Designing a nanobody against an ATP-grasp protein

The target is an ATP-grasp domain-containing protein from the Streptomyces griseus group.

Target sequence: MTVLAALLRDSRISWLCGVDALFAAENKLVQYRAAEAIGLRVPATFVCADPDYLAAELGEPFVIKPLGPGNFTDGDGVDRVVHTQAVTAQDLAGADLLGAPFLAQKMLTARSHLRVVTVQERAWAAELNADGLPLDWRRAARAHGSFVRSSRWDSVEQDAVRLAQHLQTGFTCQDWIVDSAGPAFVDLNPGGQWLFLPDNMAAQIADSLASWLRGS

The binder is a 124-residue nanobody, starting as: QVQLQESGGGLVQAGESLRLSCAASGGTSSIRRWGWFRQAPGKEREFVASINLVTGSTYAMDFVKGRFTISRDNSKNTLYLQMNSLKPEDTAVYYCAARRPSGAGSLYGYESYWGQGTQVTVSS

Co-folded model of the target and the binder:
């Protein structure tokens, strides 16, 4: 416990939640169970199924994601990482995953992306129009600076706070997608980055974190 | 099996109101989200509004905010869409949809149940 707490101090945000809650919040299965328990929409998700079955159920391409942090050491002592990526059944059948656990998930066609930061009972949503962007907006160099504060998703902000509370985390960065079926929760990171967000929003987030540290 | 039946559609003039209803029957206790979609001729079906049945939060798209209100009556197991200040652009078939966690094969995700749709036509 003490060693794990010390390893988390390079992020002051990680210090603000219990170590067990932090580990649980990084686990994708725990996140999706929590999201479903509070009625959030989550893309259809499978664990480690046959590639042809996944293609039939999810369509192609579909997304694979690491179960947990994605880091592991293989039988040869080599450190490896499973990355979030879009794949076809053929891609997955040819991959050497060495038994690493992964999630297979329906790839949503985003109309916009939401970055939702939560601090205690407060939340801030920023929105990025998906028009003209790659499937993973992080791969577009200009995308980080193109997020704008959203005023139209107050209920997503409220539910993002409820998700963080359900996971017993005082700080989260959440990724949501708005597609033709509305908002869907995609990912939560209790130690995620937010400084790229609009300056006023980032300043408010920083102020809320400072207030939380002073009042805890 | 969840069954959904919409009613309340019709022809109205721009600026008028309609109230759509969606009666649910069958195994409804596991439904987590309940909402409305619409499909104009030649367009994809698009999300209009929904209620998160666990948190009570409502989601609505910008094109209907301030004009449409989603609500439900638990005692009648009925979902409503109050549509005010209707515009010709609101002309579409309106579908009620309910979503519950999928139990088969997938760990997380949903099963969707759809009504037959009700036509709303707004003349200018």
């Amino acid at each position: 416990m003490t060693v794990l707490a010390a390893l988390l101090r390079d992020s002051r945000i990680s210090w603000l939640c219990g170590v067990d809650a932090l580990f649980a919040a990084e686990n994708k299965l725990v996140q999706y169970r929590a999201a479903e328990a509070i009625g959030l929409r989550v893309p259809a998700t499978f664990v480690c199924a046959d590639p042809d079955y996944l293609a039939a159920e999810l369509g192609e391409p579909f997304v694979i994601k690491p179960l947990g942090p994605g880091n592991f050491t293989d039988g040869d002592g080599v450190d490896r990482v499973v990355h979030t990526q879009a794949v076809t059944a053929q891609d997955l059948a040819g991959a050497d995953l060495l038994g690493a656990p992964f999630l297979a998930q329906k790839m949503l066609t985003a109309r916009s992306h939401l970055r939702v930061v939560t601090v205690q009972e407060r939340a801030w949503a920023a929105e990025l129009n998906a028009d003209g962007l790659p499937l993973d907006w992080r791969r577009a160099a200009r995308a980080h600076g193109s997020f704008v504060r959203s005023s139209r998703w107050d209920s997503v902000e409220q539910d993002a706070v409820r998700l963080a509370q359900h996971l017993q985390t005082g700080f989260t960065c959440q990724d949501w997608i708005v597609d033709s079926a509305g908002p869907a929760f995609v990912d939560l990171n209790p130690g995620g980055q937010w400084l790229f967000l609009p300056d006023n929003m980032a300043a408010q987030i920083a102020d809320s974190l400072a207030s939380w540290l002073r009042g805890s | 099996q969840v069954q959904l039946q919409e009613s309340g559609g019709g022809l109205v003039q721009a600026g008028e109101s309609l109230r759509l209803s969606c009666a649910a029957s069958g195994g409804t206790s596991s439904i987590r989200r309940w909402g409305w979609f619409r499909q104009a001729p030649g367009k994809e079906r698009e999300f209009v509004a929904s209620i998160n049945l666990v948190t009570g939060s409502t989601y609505a798209m910008d094109f209907v905010k301030g004009r449409f209100t989603i609500s439900r009556d638990n005692s009648k197991n009925t979902l409503y869409l109050q549509m005010n200040s209707l515009k010709p652009e609101d002309t579409a078939v309106y579908y009620c949809a309910a979503r519950r966690p999928s139990g088969a094969g997938s760990l997380y995700g949903y099963e969707s149940y759809w009504g037959q749709g009700t036509q709303v036509t707004v003349s200018s």

The site spans target helices around E36 and D159, with neighbouring loops and strands. Numbering runs sequentially along each chain, following no antibody scheme. All structures and binding outcomes here are computed, not measured. Each trial edits the baseline, the best design so far.

1. What's the verdict on Y59W, in CDR2? Result: unfavorable, with weaker predicted binding. The tyrosine lies against target S155, V156 and P183 and hydrogen-bonds to target D159. Tryptophan touches more residues but bonds to S155 instead, while binder N52 also loses its bond to D159. Extra surface apparently cannot replace those bonds.

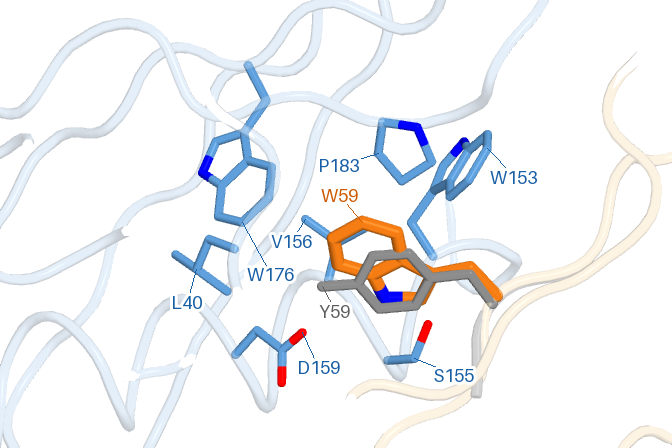
Y59W near target S155, D159 and P183, with the old side chain gray, the new one orange and target residues blue. Only one of the repeated predictions is pictured each time, with dashes for its possible hydrogen bonds; the text counts only contacts that most of the models share.

2. Judge G105T, in CDR3: does predicted binding drop? Result: no, it holds steady. Glycine only grazes target F46 and Y53, and threonine makes no lasting contact. Gains elsewhere, including a salt bridge from binder E46 to target R111, bring no evident benefit.

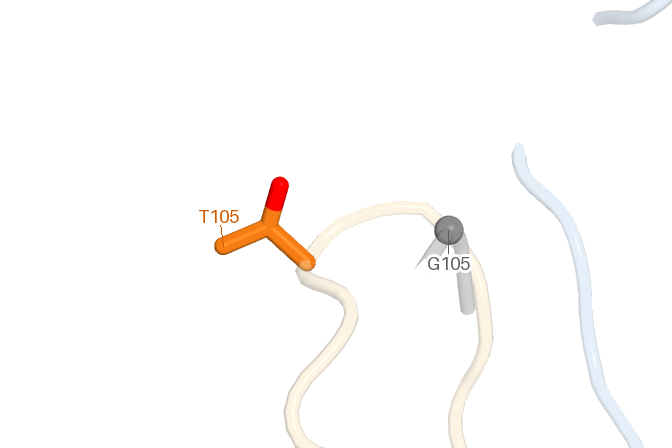
G105T, with the old binder laid onto the new pose and no target residue close enough to draw.

3. True or false: R32H, in CDR1, strengthens predicted binding? Result: false; it is essentially unchanged. Histidine keeps arginine's contact with target G39 and adds a hydrogen bond to the backbone of target E36. An extra bond need not mean a better design.

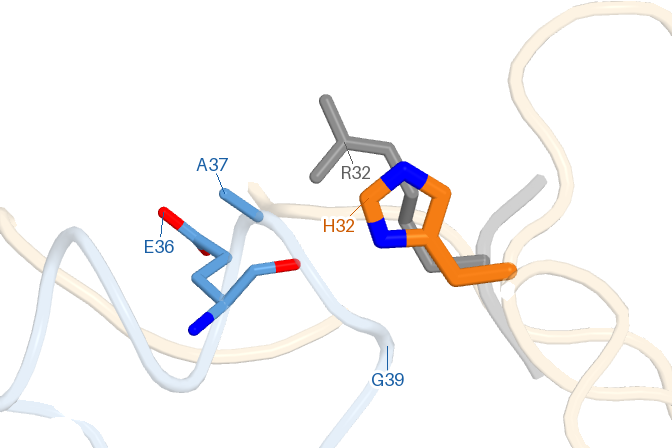
R32H beside target E36, A37 and G39.

4. Is modelled binding preserved with Y59I/P101F, in CDR2 and CDR3? Result: no, it is greatly reduced. The variant cannot be placed reliably on the target. Isoleucine lacks the hydroxyl that reaches target D159, while replacing proline, which has no stable target contact, could reshape CDR3. Either edit may be responsible.

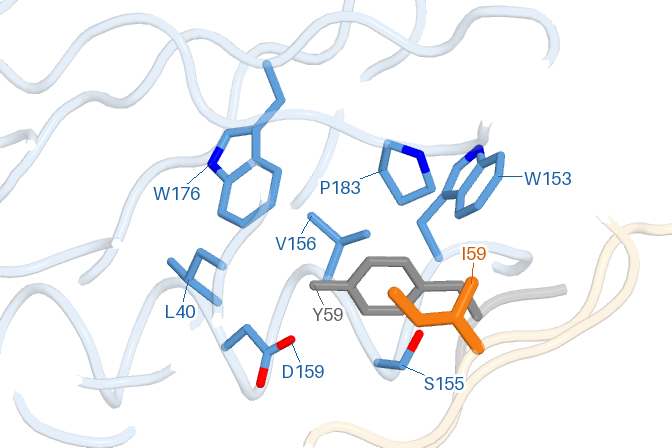
Y59I with target S155, D159 and P183.

5. Is the Y59K variant predicted to bind less well than the baseline? Result: yes, far less well. This edit alone leaves the binder without a dependable placement. Lysine might seem a natural partner for acidic target D159, but a flexible, charged chain probably cannot reproduce tyrosine's flat ring and precisely held hydroxyl.

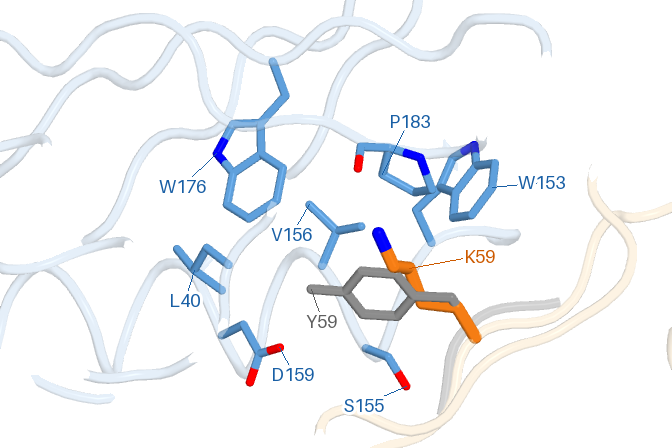
Y59K laid onto the earlier design's pose, near target S155, D159 and P183.

6. Is Y108F, in CDR3, expected to bind more tightly than the baseline? Result: yes, the prediction improves. Removing the hydroxyl costs a hydrogen bond to the backbone of target L29. The ring still rests against target L29, Y32, R33 and E36, and the residue keeps its backbone bond with target T45 while now packing there too. This pocket may prefer a nonpolar group, since burying a hydroxyl means stripping away its water. Y108F is the first edit carried forward.

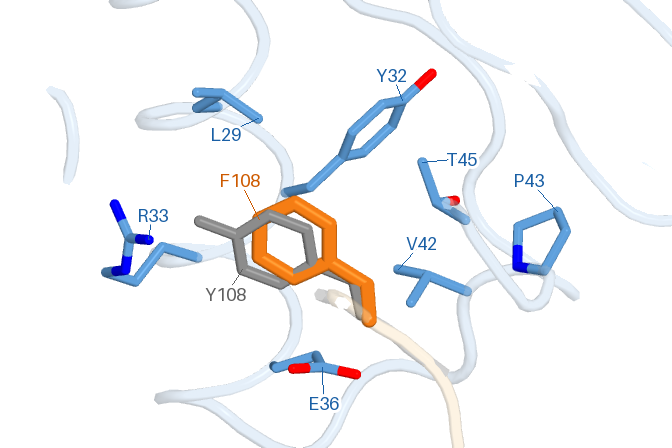
Y108F among target L29, Y32, R33, E36 and T45.

7. What's the verdict on T58L/L107R, in CDR2 and CDR3? Result: favorable, with stronger predicted binding. Position 58 loses its backbone hydrogen bond to target S155 and now only brushes it. Position 107 trades a backbone bond with target T45 for one to target R33, and leans on target F46. CDR3 may sit better this way, but neither edit is tested alone. Both join the baseline.

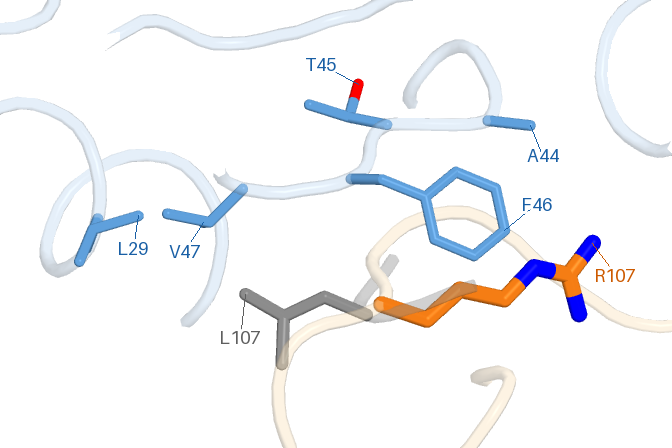
L107R near target T45, F46 and V47.

8. Judge Y59E/A104Y, in CDR2 and CDR3: does computed binding drop? Result: yes, it drops. Glutamate still touches target S155 and P183 but loses tyrosine's packing and hydrogen bond with target D159, whose negative charge may repel it. Position 104 skims target R33 before and after. That points toward Y59E without isolating it.

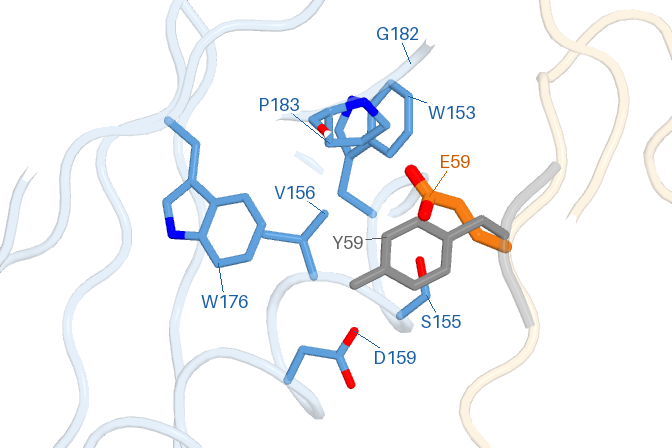
Y59E near target S155, D159 and P183.

9. True or false: Y59N/F108V strengthens predicted binding? Result: false; it gets much weaker. Asparagine hydrogen-bonds to target S155 but loses target D159, and binder N52 drops its bond there too. Valine retains target Y32, E36 and the T45 backbone bond, but no longer packs against target L29, R33 or T45. Two aromatic contacts shrink together, so this trial cannot divide the blame.

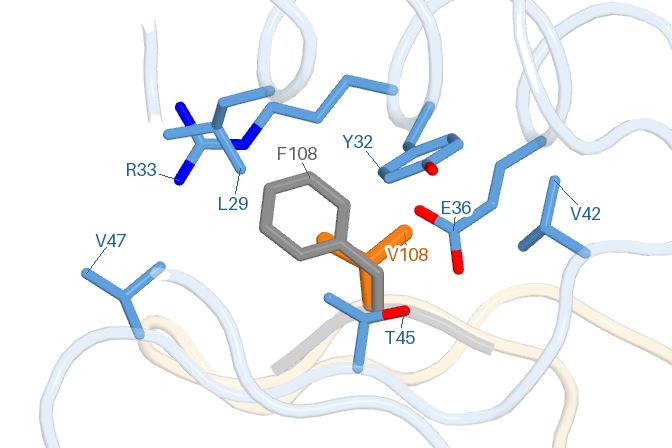
F108V among target L29, Y32, R33 and E36.

10. Is predicted binding preserved with R99K/F108V, both in CDR3? Result: yes, essentially preserved. Valine keeps its backbone bond and touches target Y32, R33 and E36. Lysine no longer sits close to the like-charged target R41, and binder R107 gains a salt bridge with target E57. These changes may offset the lost ring, or valine may simply suffice, which would implicate Y59N in trial 9. The baseline stays.

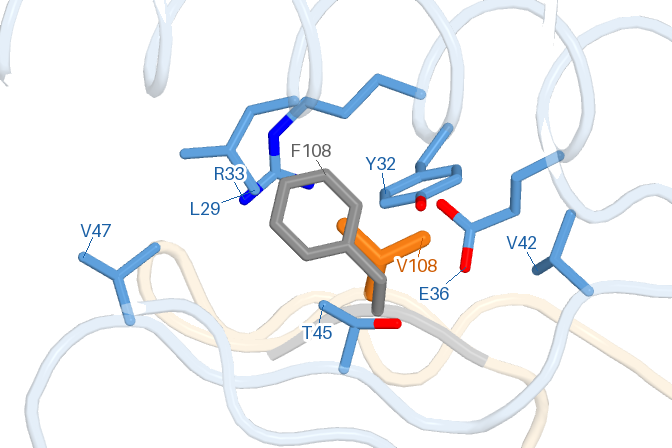
F108V with target Y32, R33, E36 and T45.

11. Is R32Q/R99E, in CDR1 and CDR3, expected to bind less well than the baseline? Result: no, about as well. Glutamine keeps the bond that arginine now makes to the backbone of target E36, and touches target G39. Glutamate removes the positive charge beside target R41 but forms no lasting salt bridge, perhaps explaining why the reversal earns nothing.

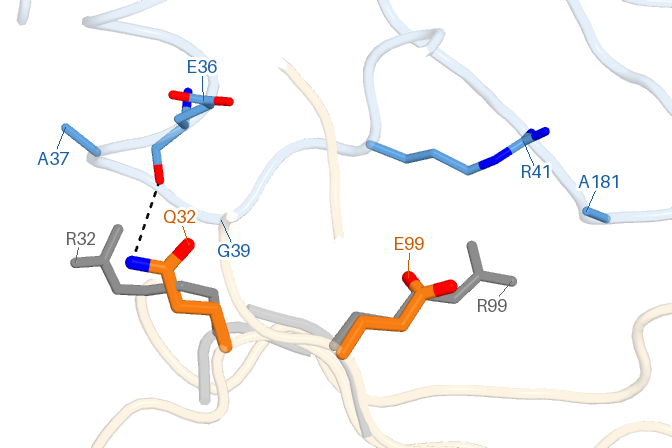
R32Q/R99E with target E36, G39 and R41.

12. Does R107K bind more tightly than the baseline in the prediction? Result: no, it is essentially unchanged. Lysine keeps both the backbone bond to target R33 and the contact with target F46. Neither seems to need arginine's particular tip.

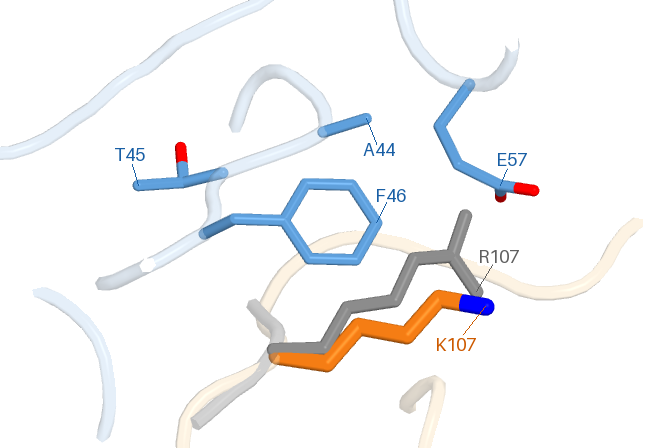
R107K near target T45, F46 and E57.

13. What's the verdict on T55D, in CDR2? Result: unfavorable, with far weaker predicted binding. Threonine hydrogen-bonds to target D159 and sits against it and target R162. The variant has no trustworthy bound arrangement to inspect, but a carboxylate beside D159 would plausibly repel it and disturb the surrounding bonds.

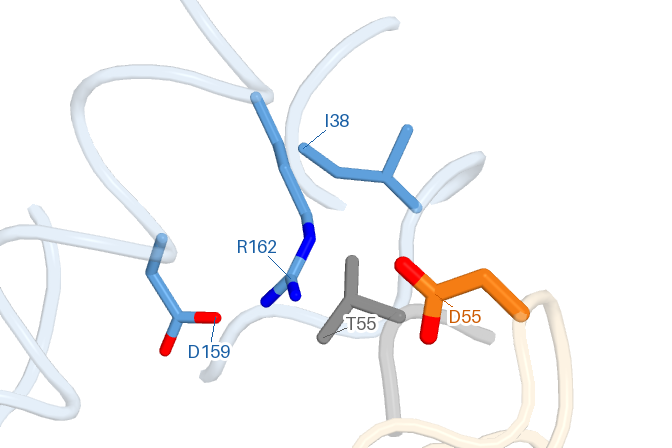
T55D with target I38, D159 and R162.

14. Judge S106T/R107H, in CDR3: does modelled binding drop? Result: no, it holds steady. Position 106 exchanges a backbone bond with target V47 for packing against it. Histidine stays on target F46 but loses the backbone bond to target R33. This stretch appears to accept several arrangements.

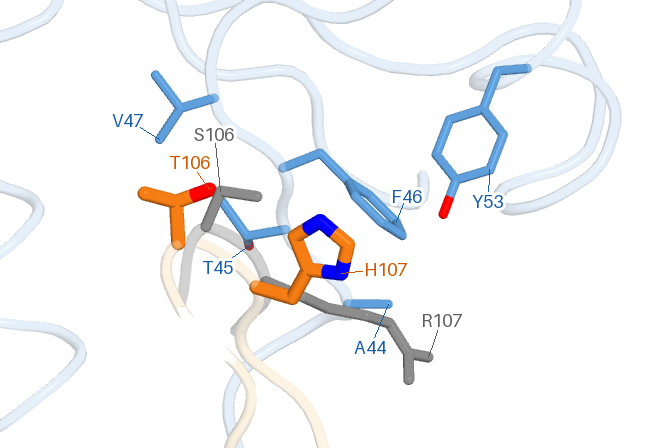
S106T/R107H beside target T45, F46 and V47.

15. True or false: Y110F, in CDR3, strengthens predicted binding? Result: false; there is no real change. The ring shifts from target R41 to target E36, G39 and L40, while binder F108 loses its contact with E36. Gains and losses may cancel: the substitution that helps at position 108 is neutral here.

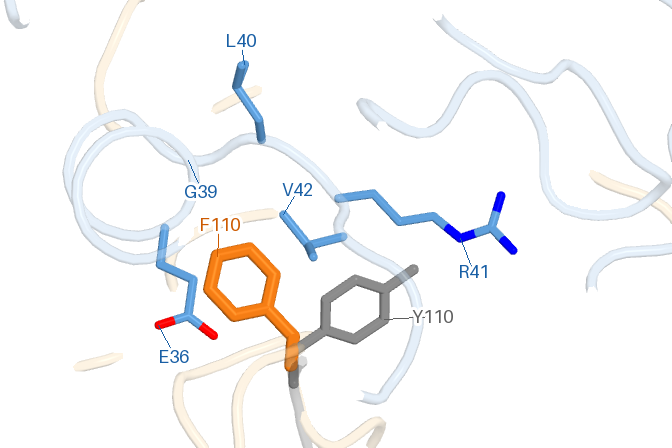
Y110F near target E36, G39, L40 and R41.

The best design carries T58L/L107R/Y108F. It is predicted to bind far better than the start, with a confidently modelled interface.

Final sequence: QVQLQESGGGLVQAGESLRLSCAASGGTSSIRRWGWFRQAPGKEREFVASINLVTGSLYAMDFVKGRFTISRDNSKNTLYLQMNSLKPEDTAVYYCAARRPSGAGSRFGYESYWGQGTQVTVSS

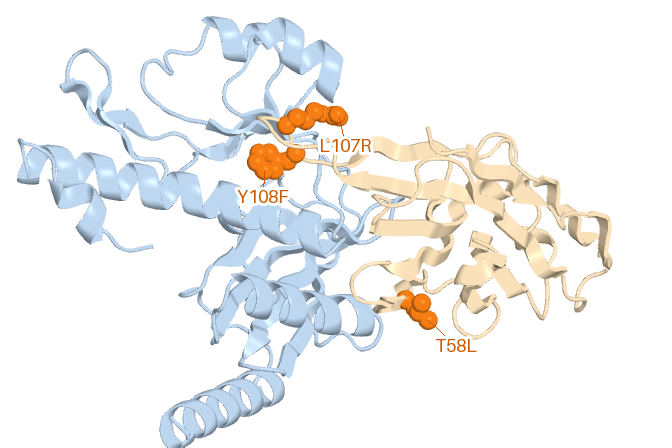
The final complex, with the target pale blue, the binder pale orange and side chains that differ from the start as orange spheres.

So what does this target want? The predictions favor neutral hydrogen-bond donors around target D159, supplied by binder N52, T55, S57 and Y59. They favor keeping tyrosine at 59, since every variant replacing it fares worse, and avoiding aspartate at 55.

In CDR3, they favor phenylalanine over tyrosine at 108, against the target helix from L29 to E36, with valine tolerated alongside R99K. Arginine at 107, introduced with leucine at 58, covers target F46, though lysine serves equally, as does histidine alongside S106T. The edits tried at binder positions 32, 99, 105, 106 and 110 bring no clear gain. Framework residues F37, F47, M61 and D62 complete the modelled interface, but their preferences remain untested.